# Shaping a minibinder against a winged helix-turn-helix regulator

Our target is a bacterial transcriptional regulator of the winged helix-turn-helix family, possibly just one domain of the full protein. The site is a largely helical surface, with nonpolar and aromatic side chains set among polar and charged ones.

Here is the target: MTKSLVEKVYTYNKALSEPQRIKMMKIICSTEENTICVSDIARILNISQPAATKHLKILCDAGFIKRKRIGSNVFYTEDIATIEDYKKVLEYSFVQGFKPCRFGYDCDNCPYKETCA

And here is the starting minibinder, 69 residues long: PSSFERRFREEVRIMIELLEETGDPQEAMERFRERVTGISPVVEGMFAGAALFFSAKEFRRMPRRMLEQ

Folding the sequences together gives this model.
């Protein structure tokens, strides 16, 4: 199901509001596919594996990265389509300046929710 | 304009200033976090994401257009 612009603005930007998650994205985007697992992230950032897993889940749930199991290993890679969608959403957000809704803020029933800008 | 919009415009103005001073989105973002407290997660994410995926020139252009309205 396609997320509304409002949902995307909230979900995407909240996922990137934590500096550790920004660092994780820099690591993941600069490495080859099927190379980076949670232990690598934890080691590079000097955080616990449970903390790294929690952050990686937030990035996965927002769609910025994909989790892939190969054998006994779980790897993370960036999702290019989501990153490109985010760049568009971000540009629209700045251009529109958070203008008020003309349709009653009922986004679930709004016929314009995907182009709300 | 709403109080959120006024605050957002001020935060944008501060970020543009820092981008011009540093020429580096990551440095600008670090200084922004030191200077501005209580920023909403949405706005912080917008600035951090812009700093991550856009050059300093591209980043400055987007919020400058908003301020000109």
């Amino acid at each position: 199901m396609t997320k509304s612009l409002v949902e995307k603005v909230y979900t995407y930007n909240k996922a990137l509001s934590e500096p550790q998650r920004i660092k994780m994205m820099k690591i993941i985007c600069s490495t080859e596919e099927n190379t980076i697992c949670v232990s690598d992230i934890a080691r590079i950032l000097n955080i616990s594996q449970p903390a790294a897993t929690k952050h990686l889940k937030i990035l996965c749930d927002a769609g910025f990265i994909k989790r892939k199991r190969i054998g006994s290993n779980v790897f993370y890679t960036e999702d290019i389509a989501t990153i490109e969608d985010y760049k568009k959403v971000l540009e629209y957000s700045f251009v529109q300046g958070f203008k008020p809704c003309r349709f009653g803020y009922d986004c679930d029933n709004c016929p314009y929710k995907e182009t709300c800008a | 304009p709403s109080s959120f919009e006024r605050r957002f415009r001020e935060e944008v103005r501060i970020m543009i200033e820092l981008l011009e001073e540093t020429g580096d989105p990551q440095e600008a973002m670090e200084r922004f976090r030191e200077r501005v407290t209580g920023i909403s997660p949405v706005v912080e994410g917008m600035f951090a994401g812009a700093a991550l995926f856009f050059s300093a020139k591209e980043f400055r252009r987007m919020p400058r257009r908003m301020l000109e309205q």

The binder lays its third helix across the site, with help from the first, second and fourth. Every structure and binding effect we discuss is a presumably reasonable guess from a prediction model, and none has been measured. We compare each mutant with the template, meaning the best design so far.

## V42K/L52Y

Predicted affinity falls sharply, and the model cannot place this mutant reliably. Both replacements lie in helix 3, where Val42 grazes the target's Val9, Tyr10 and Asn13, and Leu52 rests against its Ile22, Met25 and Lys26. Added charge or added bulk could be responsible. We keep the starting design.

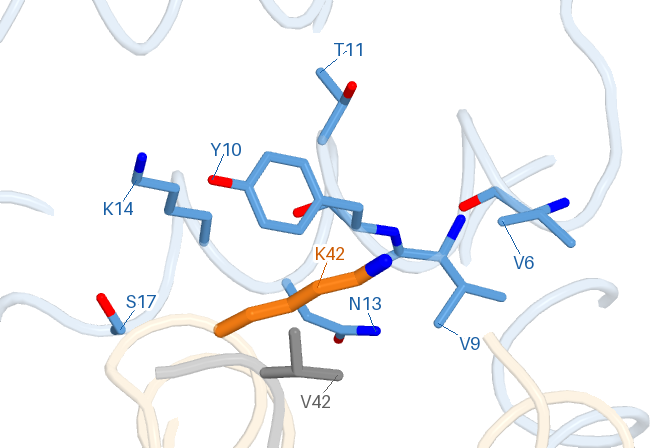
V42K laid onto the template's pose near target Val9, Tyr10, Asn13 and Lys14, with the old side chain gray, the new one orange and target residues blue. Dashes in these pictures mark polar contacts in a single prediction; only those that persist from model to model count as bonds in the text.

## G49I/P63F

Computed binding goes far down, leaving no trustworthy pose. Gly49, in helix 3, lightly brushes the target's Leu16, Tyr86 and Leu90, while Pro63, in helix 4, meets its Phe94. Isoleucine may not fit where glycine lets the helix lie close, but we cannot separate the two replacements.

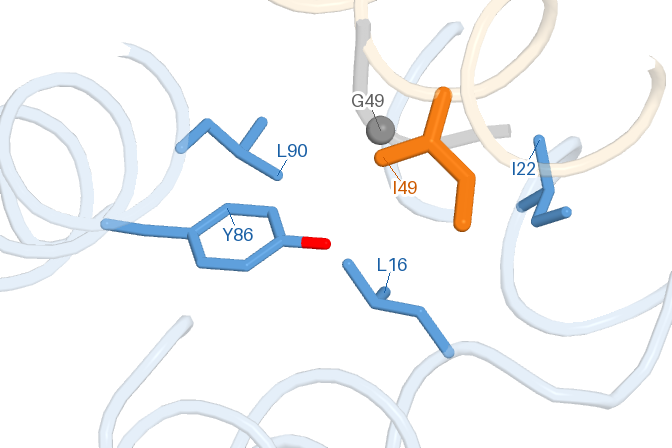
G49I with target Leu16, Ile22, Tyr86 and Leu90.

## L52A/Q69H

This mutant ranks much lower, and its placement is uncertain. Alanine removes most of the side chain that covers the target's Ile22, Met25 and Lys26. Histidine replaces the terminal glutamine, which hydrogen-bonds to the backbone of target Val95. Either change might matter.

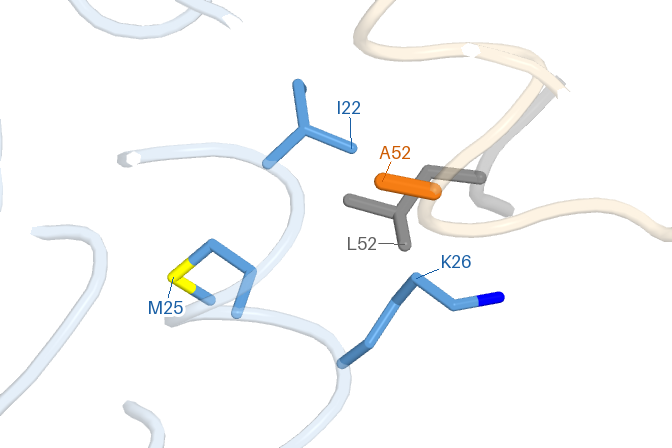
L52A with target Ile22, Met25 and Lys26.

## L52Y

On its own, this replacement is predicted to bind worse, again without a dependable pose. The patch around target Ile22 and Met25 seems to suit leucine better than a larger ring with a polar tip. The drop is smaller than with V42K/L52Y, suggesting that the lysine carries its own cost.

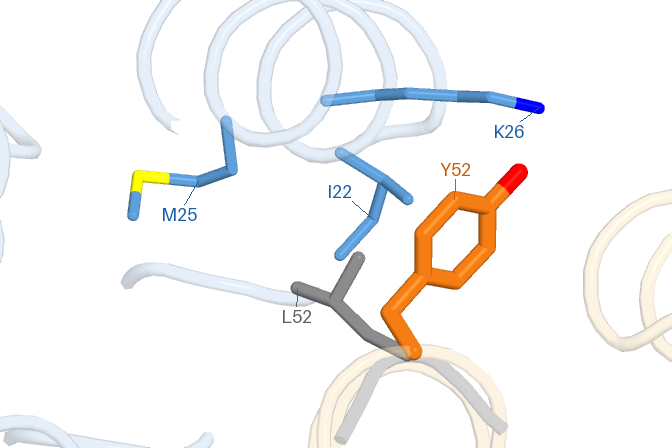
L52Y with target Ile22, Met25 and Lys26.

## E44L

We get a lower predicted affinity and no settled pose. Glu44, in helix 3, lies against the target's Ser17. Leucine offers that small polar residue no hydrogen-bonding partner, which may be the trouble.

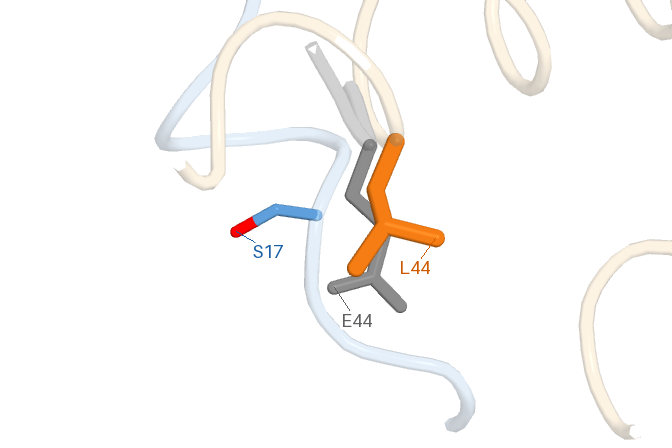
E44L beside target Ser17.

## V42F

The mutant is expected to be a weaker binder, and the model is unsure where it sits. Valine only skims the target's Val9, Tyr10 and Asn13, but that need not mean there is spare room. Both larger residues tried here may crowd the start of helix 3.

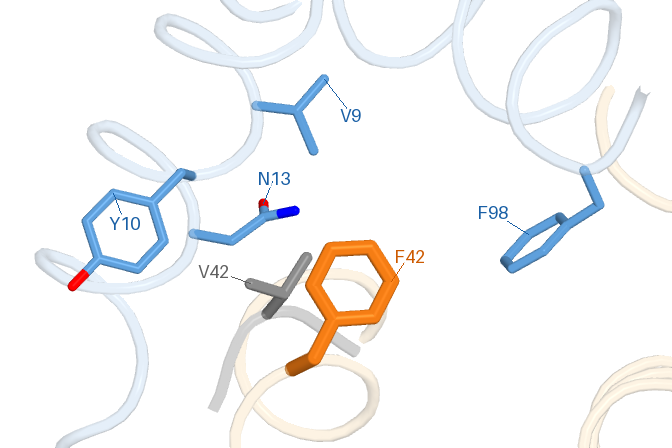
V42F with target Val9, Tyr10, Asn13 and Phe98.

## I39V

Predicted affinity rises sharply, and this mutant becomes the template. Position 39, in the loop before helix 3, makes no lasting target contact with either side chain. Elsewhere, the binder's Val42 and Val43 now reach target Phe98 and its Phe8 reaches Gly97, while its Arg33 leaves Pro19. The effect looks indirect: removing a methyl group may let the helices settle differently.

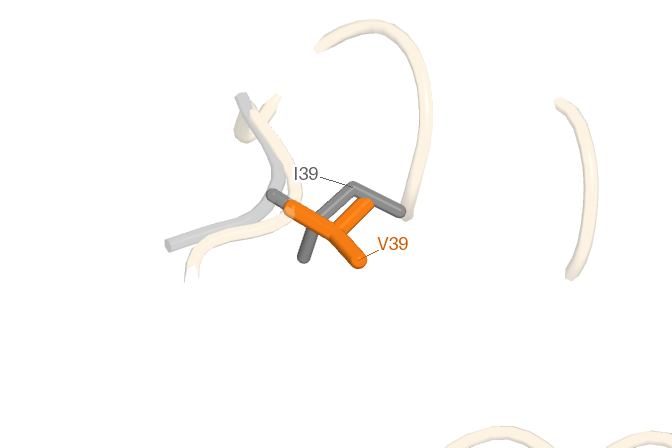
I39V, with no target residue close enough to draw.

## F54D

Here computed binding goes down steeply, and no reliable pose remains. Phe54, just after helix 3, lies across the target's Lys87, Leu90 and Glu91. Aspartate gives up that nonpolar cover and brings negative charge near Glu91, and the nearby lysine apparently cannot compensate.

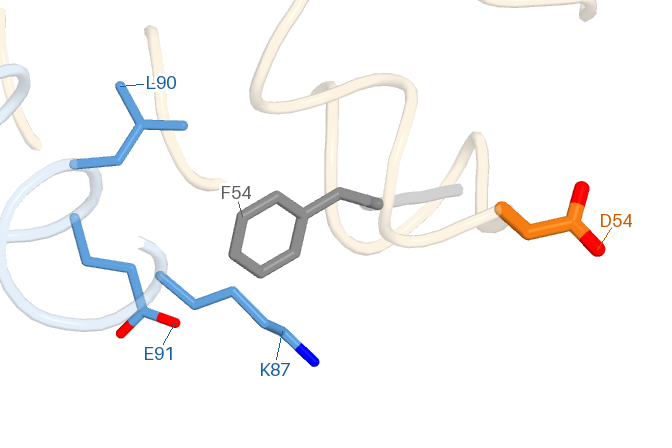
F54D laid onto the template's pose, with target Lys87, Leu90 and Glu91.

## E44D/M66F

The pair ranks lower than the template. Asp44 adds a hydrogen bond to target Ser17, and position 66, in helix 4, shifts from target Val95 to Phe94. The binder's Pro41 and Gln69 gain hydrogen bonds too, but its Phe59 loses Phe94 and its Phe8 loses Gly97. The new bonds may not repay the lost packing.

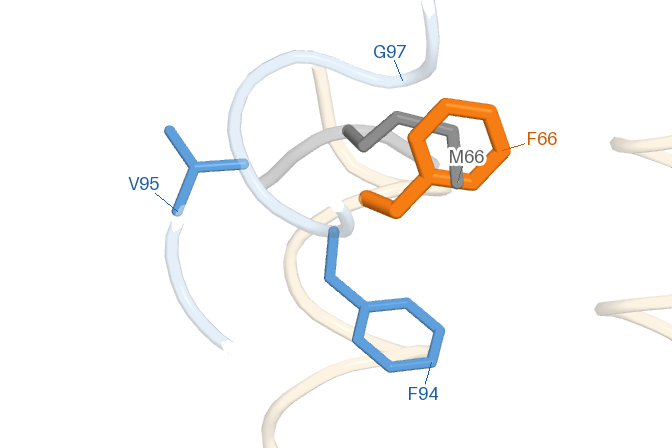
M66F with target Phe94, Val95 and Gly97.

## F59Y

This mutant is predicted to bind much worse. Phe59, in helix 4, sits against the target's Phe94, whereas tyrosine holds no steady contact. The binder's Phe8 and Val42 also slip off target Gly97 and Phe98. Presumably the added hydroxyl is awkward in these nonpolar surroundings.

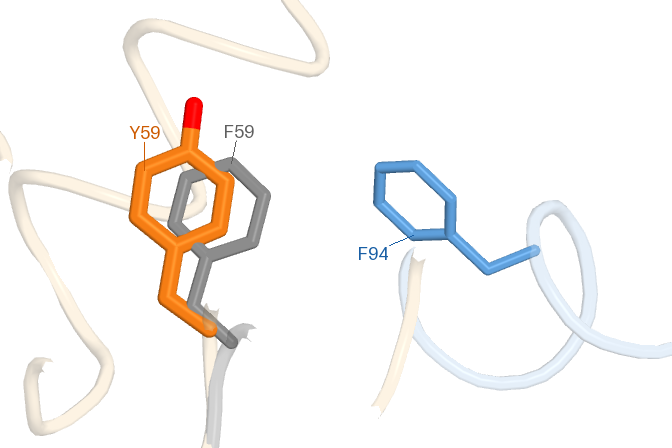
F59Y beside target Phe94.

## E44H

We see a large fall in predicted affinity. Histidine still touches target Ser17 and even hydrogen-bonds to its backbone, but the binder's Phe8, Val43 and Phe59 lose their contacts with Gly97, Phe98 and Phe94, respectively. A local bond seems to come at the expense of the wider fit. Glutamate's length and charge together may be what suits this position.

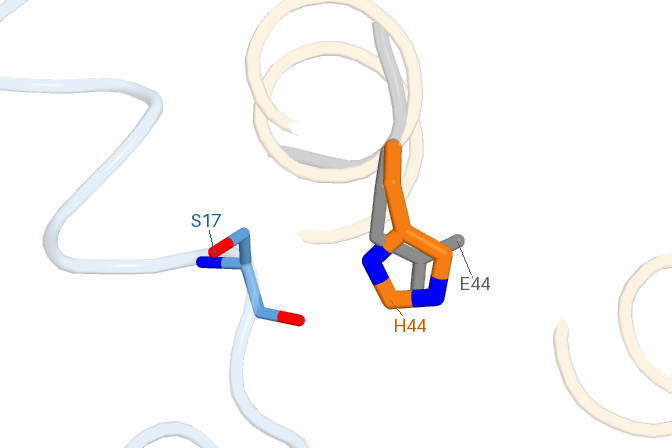
E44H beside target Ser17.

## P41E/P63L

Computed binding goes up, so we carry both replacements forward. At the start of helix 3, Pro41 simply touches target Lys14. Glutamate keeps that contact, forms a salt bridge with the lysine and hydrogen-bonds to Ser17. Leu63, like the proline before it, leans on target Phe94.

The charge pairing is an attractive explanation, but leucine may also favor helix 4, and neither is tested alone. The binder's Arg33 returns to Pro19, and the Gly97 and Phe98 contacts gained with I39V disappear, so those seem dispensable.

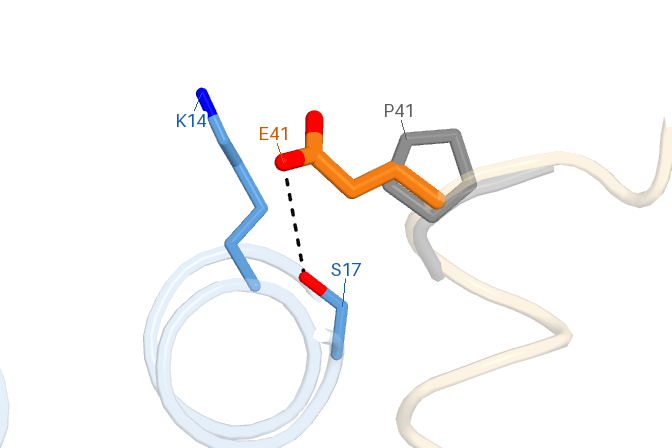
P41E with target Lys14 and Ser17.

## A50I

The result is expected to be a far weaker binder. Ala50, in helix 3, only just reaches target Tyr86 and Leu90, while isoleucine presses on Leu90 and Phe94. However, the binder's Gly45 loses its backbone hydrogen bond to Tyr86, its Met46 leaves Leu90, and its Phe4 leaves Phe98. The extra bulk probably wedges the helix away.

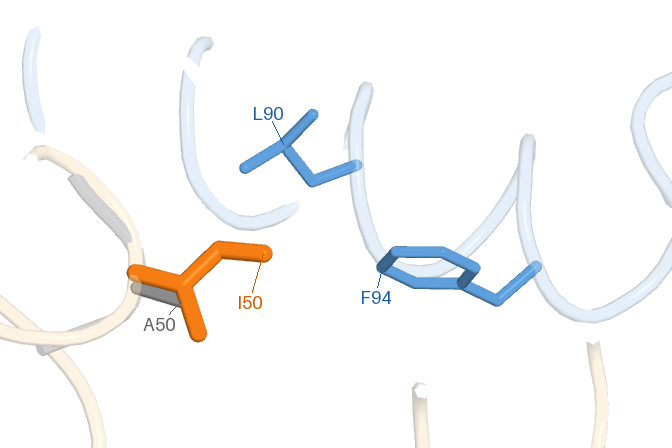
A50I with target Leu90 and Phe94.

## E11L/S55P

This mutant ranks higher and is our new template. Neither position 11, in helix 1, nor position 55, in the loop after helix 3, contacts the target steadily, before or after. Elsewhere, the binder's Ala50 settles on Leu90 and its Arg65 forms a salt bridge with Glu91. Its Glu41 trades the Ser17 hydrogen bond for packing, and its Met62 leaves Phe94. Perhaps leucine firms up the fold or proline stiffens the loop; the contacts cannot tell us.

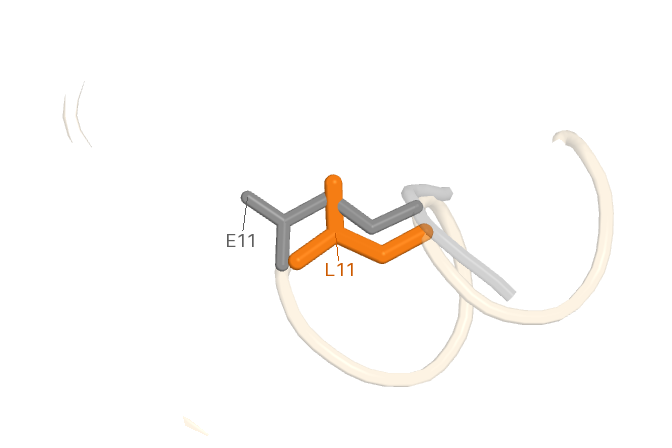
E11L, with no target residue near enough to show.

## F53I

Predicted affinity falls. At the end of helix 3, Phe53 spans the target's Ile83, Tyr86 and Lys87, and isoleucine no longer reaches Ile83. The binder also loses packing from Glu41 and Glu44 to Ser17, and from Met46 to Leu90. The long, flat ring may help seat the whole helix.

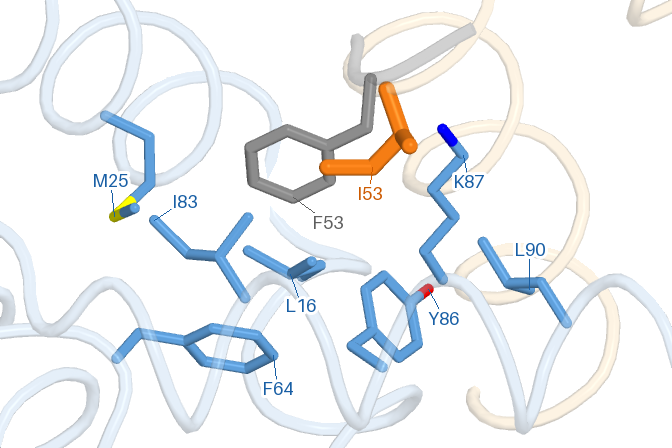
F53I among target residues including Ile83, Tyr86, Lys87 and Leu90.

## E44D/F47W

Together, these replacements are predicted to bind far worse. Asp44 again hydrogen-bonds to target Ser17, and Trp47, in helix 3, keeps phenylalanine's contact with Phe94. The binder's Phe54 and Met62 gain contacts, but its Phe8 loses Phe94, its Glu41 loses Ser17, and its Met46 loses Ser93. Tryptophan may crowd its neighbors, though aspartate could share the blame.

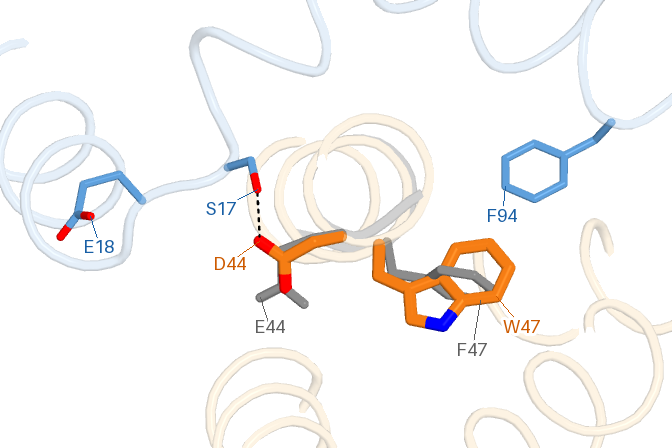
E44D/F47W with target Ser17, Glu18 and Phe94.

## R60I/M66F

Computed binding is essentially unchanged, and the template stays. Both replacements sit in helix 4. Position 60 has no stable target contact either way, while Phe66 keeps methionine's contact with target Phe94 and adds Phe98. Gains like this may be offset by losses, including the binder's Arg65 salt bridge to Glu91. The tie hints that aspartate was the liability in E44D/M66F, although the templates differ.

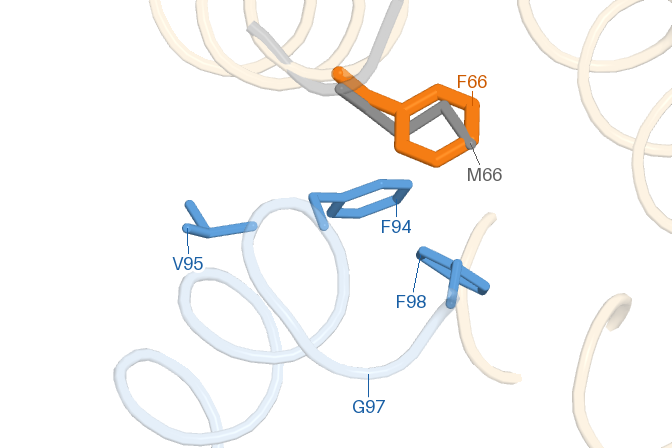
M66F with target Phe94, Val95, Gly97 and Phe98.

## R33S/M46V

This mutant ranks far lower. In helix 2, serine loses arginine's contact with target Pro19. In helix 3, Val46 keeps methionine's backbone hydrogen bond to target Asn13 and its packing on Asn13, Leu90 and Phe94, but misses Ser93. The binder's Phe47, Ala50 and Arg65 lose contacts as well. Short, branched valine probably fills this space poorly, but its effect is not isolated.

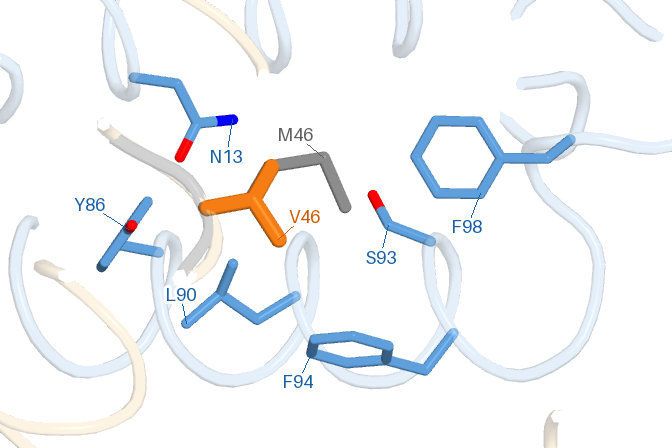
M46V with target Asn13, Tyr86, Leu90, Ser93, Phe94 and Phe98.

## The resulting design

The best design overall carries E11L/I39V/P41E/S55P/P63L. It is predicted to bind far better than the start, with a confidently modelled interface.

Its sequence is: PSSFERRFRELVRIMIELLEETGDPQEAMERFRERVTGVSEVVEGMFAGAALFFPAKEFRRMLRRMLEQ

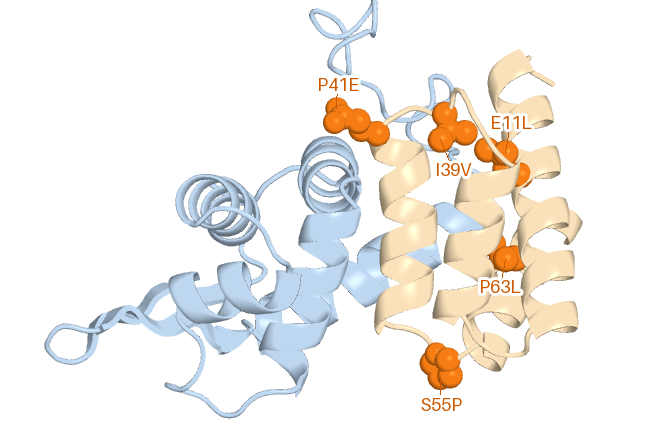
The final complex, with the target pale blue, the binder pale orange and side chains that differ from the start as orange spheres.

## What this target wants

The predictions favor a closely seated helix 3. In the binder, Met46 reaches the target's Asn13, Leu90, Ser93 and Phe94, while the backbone at positions 45 and 46 hydrogen-bonds to Tyr86 and Asn13. Leucine suits position 52, against target Ile22 and Met25, and phenylalanine suits 53 and 54, along the target's stretch from Ile83 to Leu90. Nonpolar binder residues at 4, 8, 47, 63 and 66 cover target Phe94 and Phe98, and phenylalanine is preferred to tyrosine at 59.

At the edges, the favored design places glutamates at 41 and 44, near target Lys14 and Ser17, and arginines at 61 and 65, opposite Glu91.

The predictions argue against extra bulk at binder positions 42, 50 and 52, and less certainly at 47 and 49. They also disfavor aspartate at 54, and hydrogen bonds gained at the cost of packing. Finally, they reward some replacements away from the contact surface, such as valine at 39, which may improve how the binder presents its helices.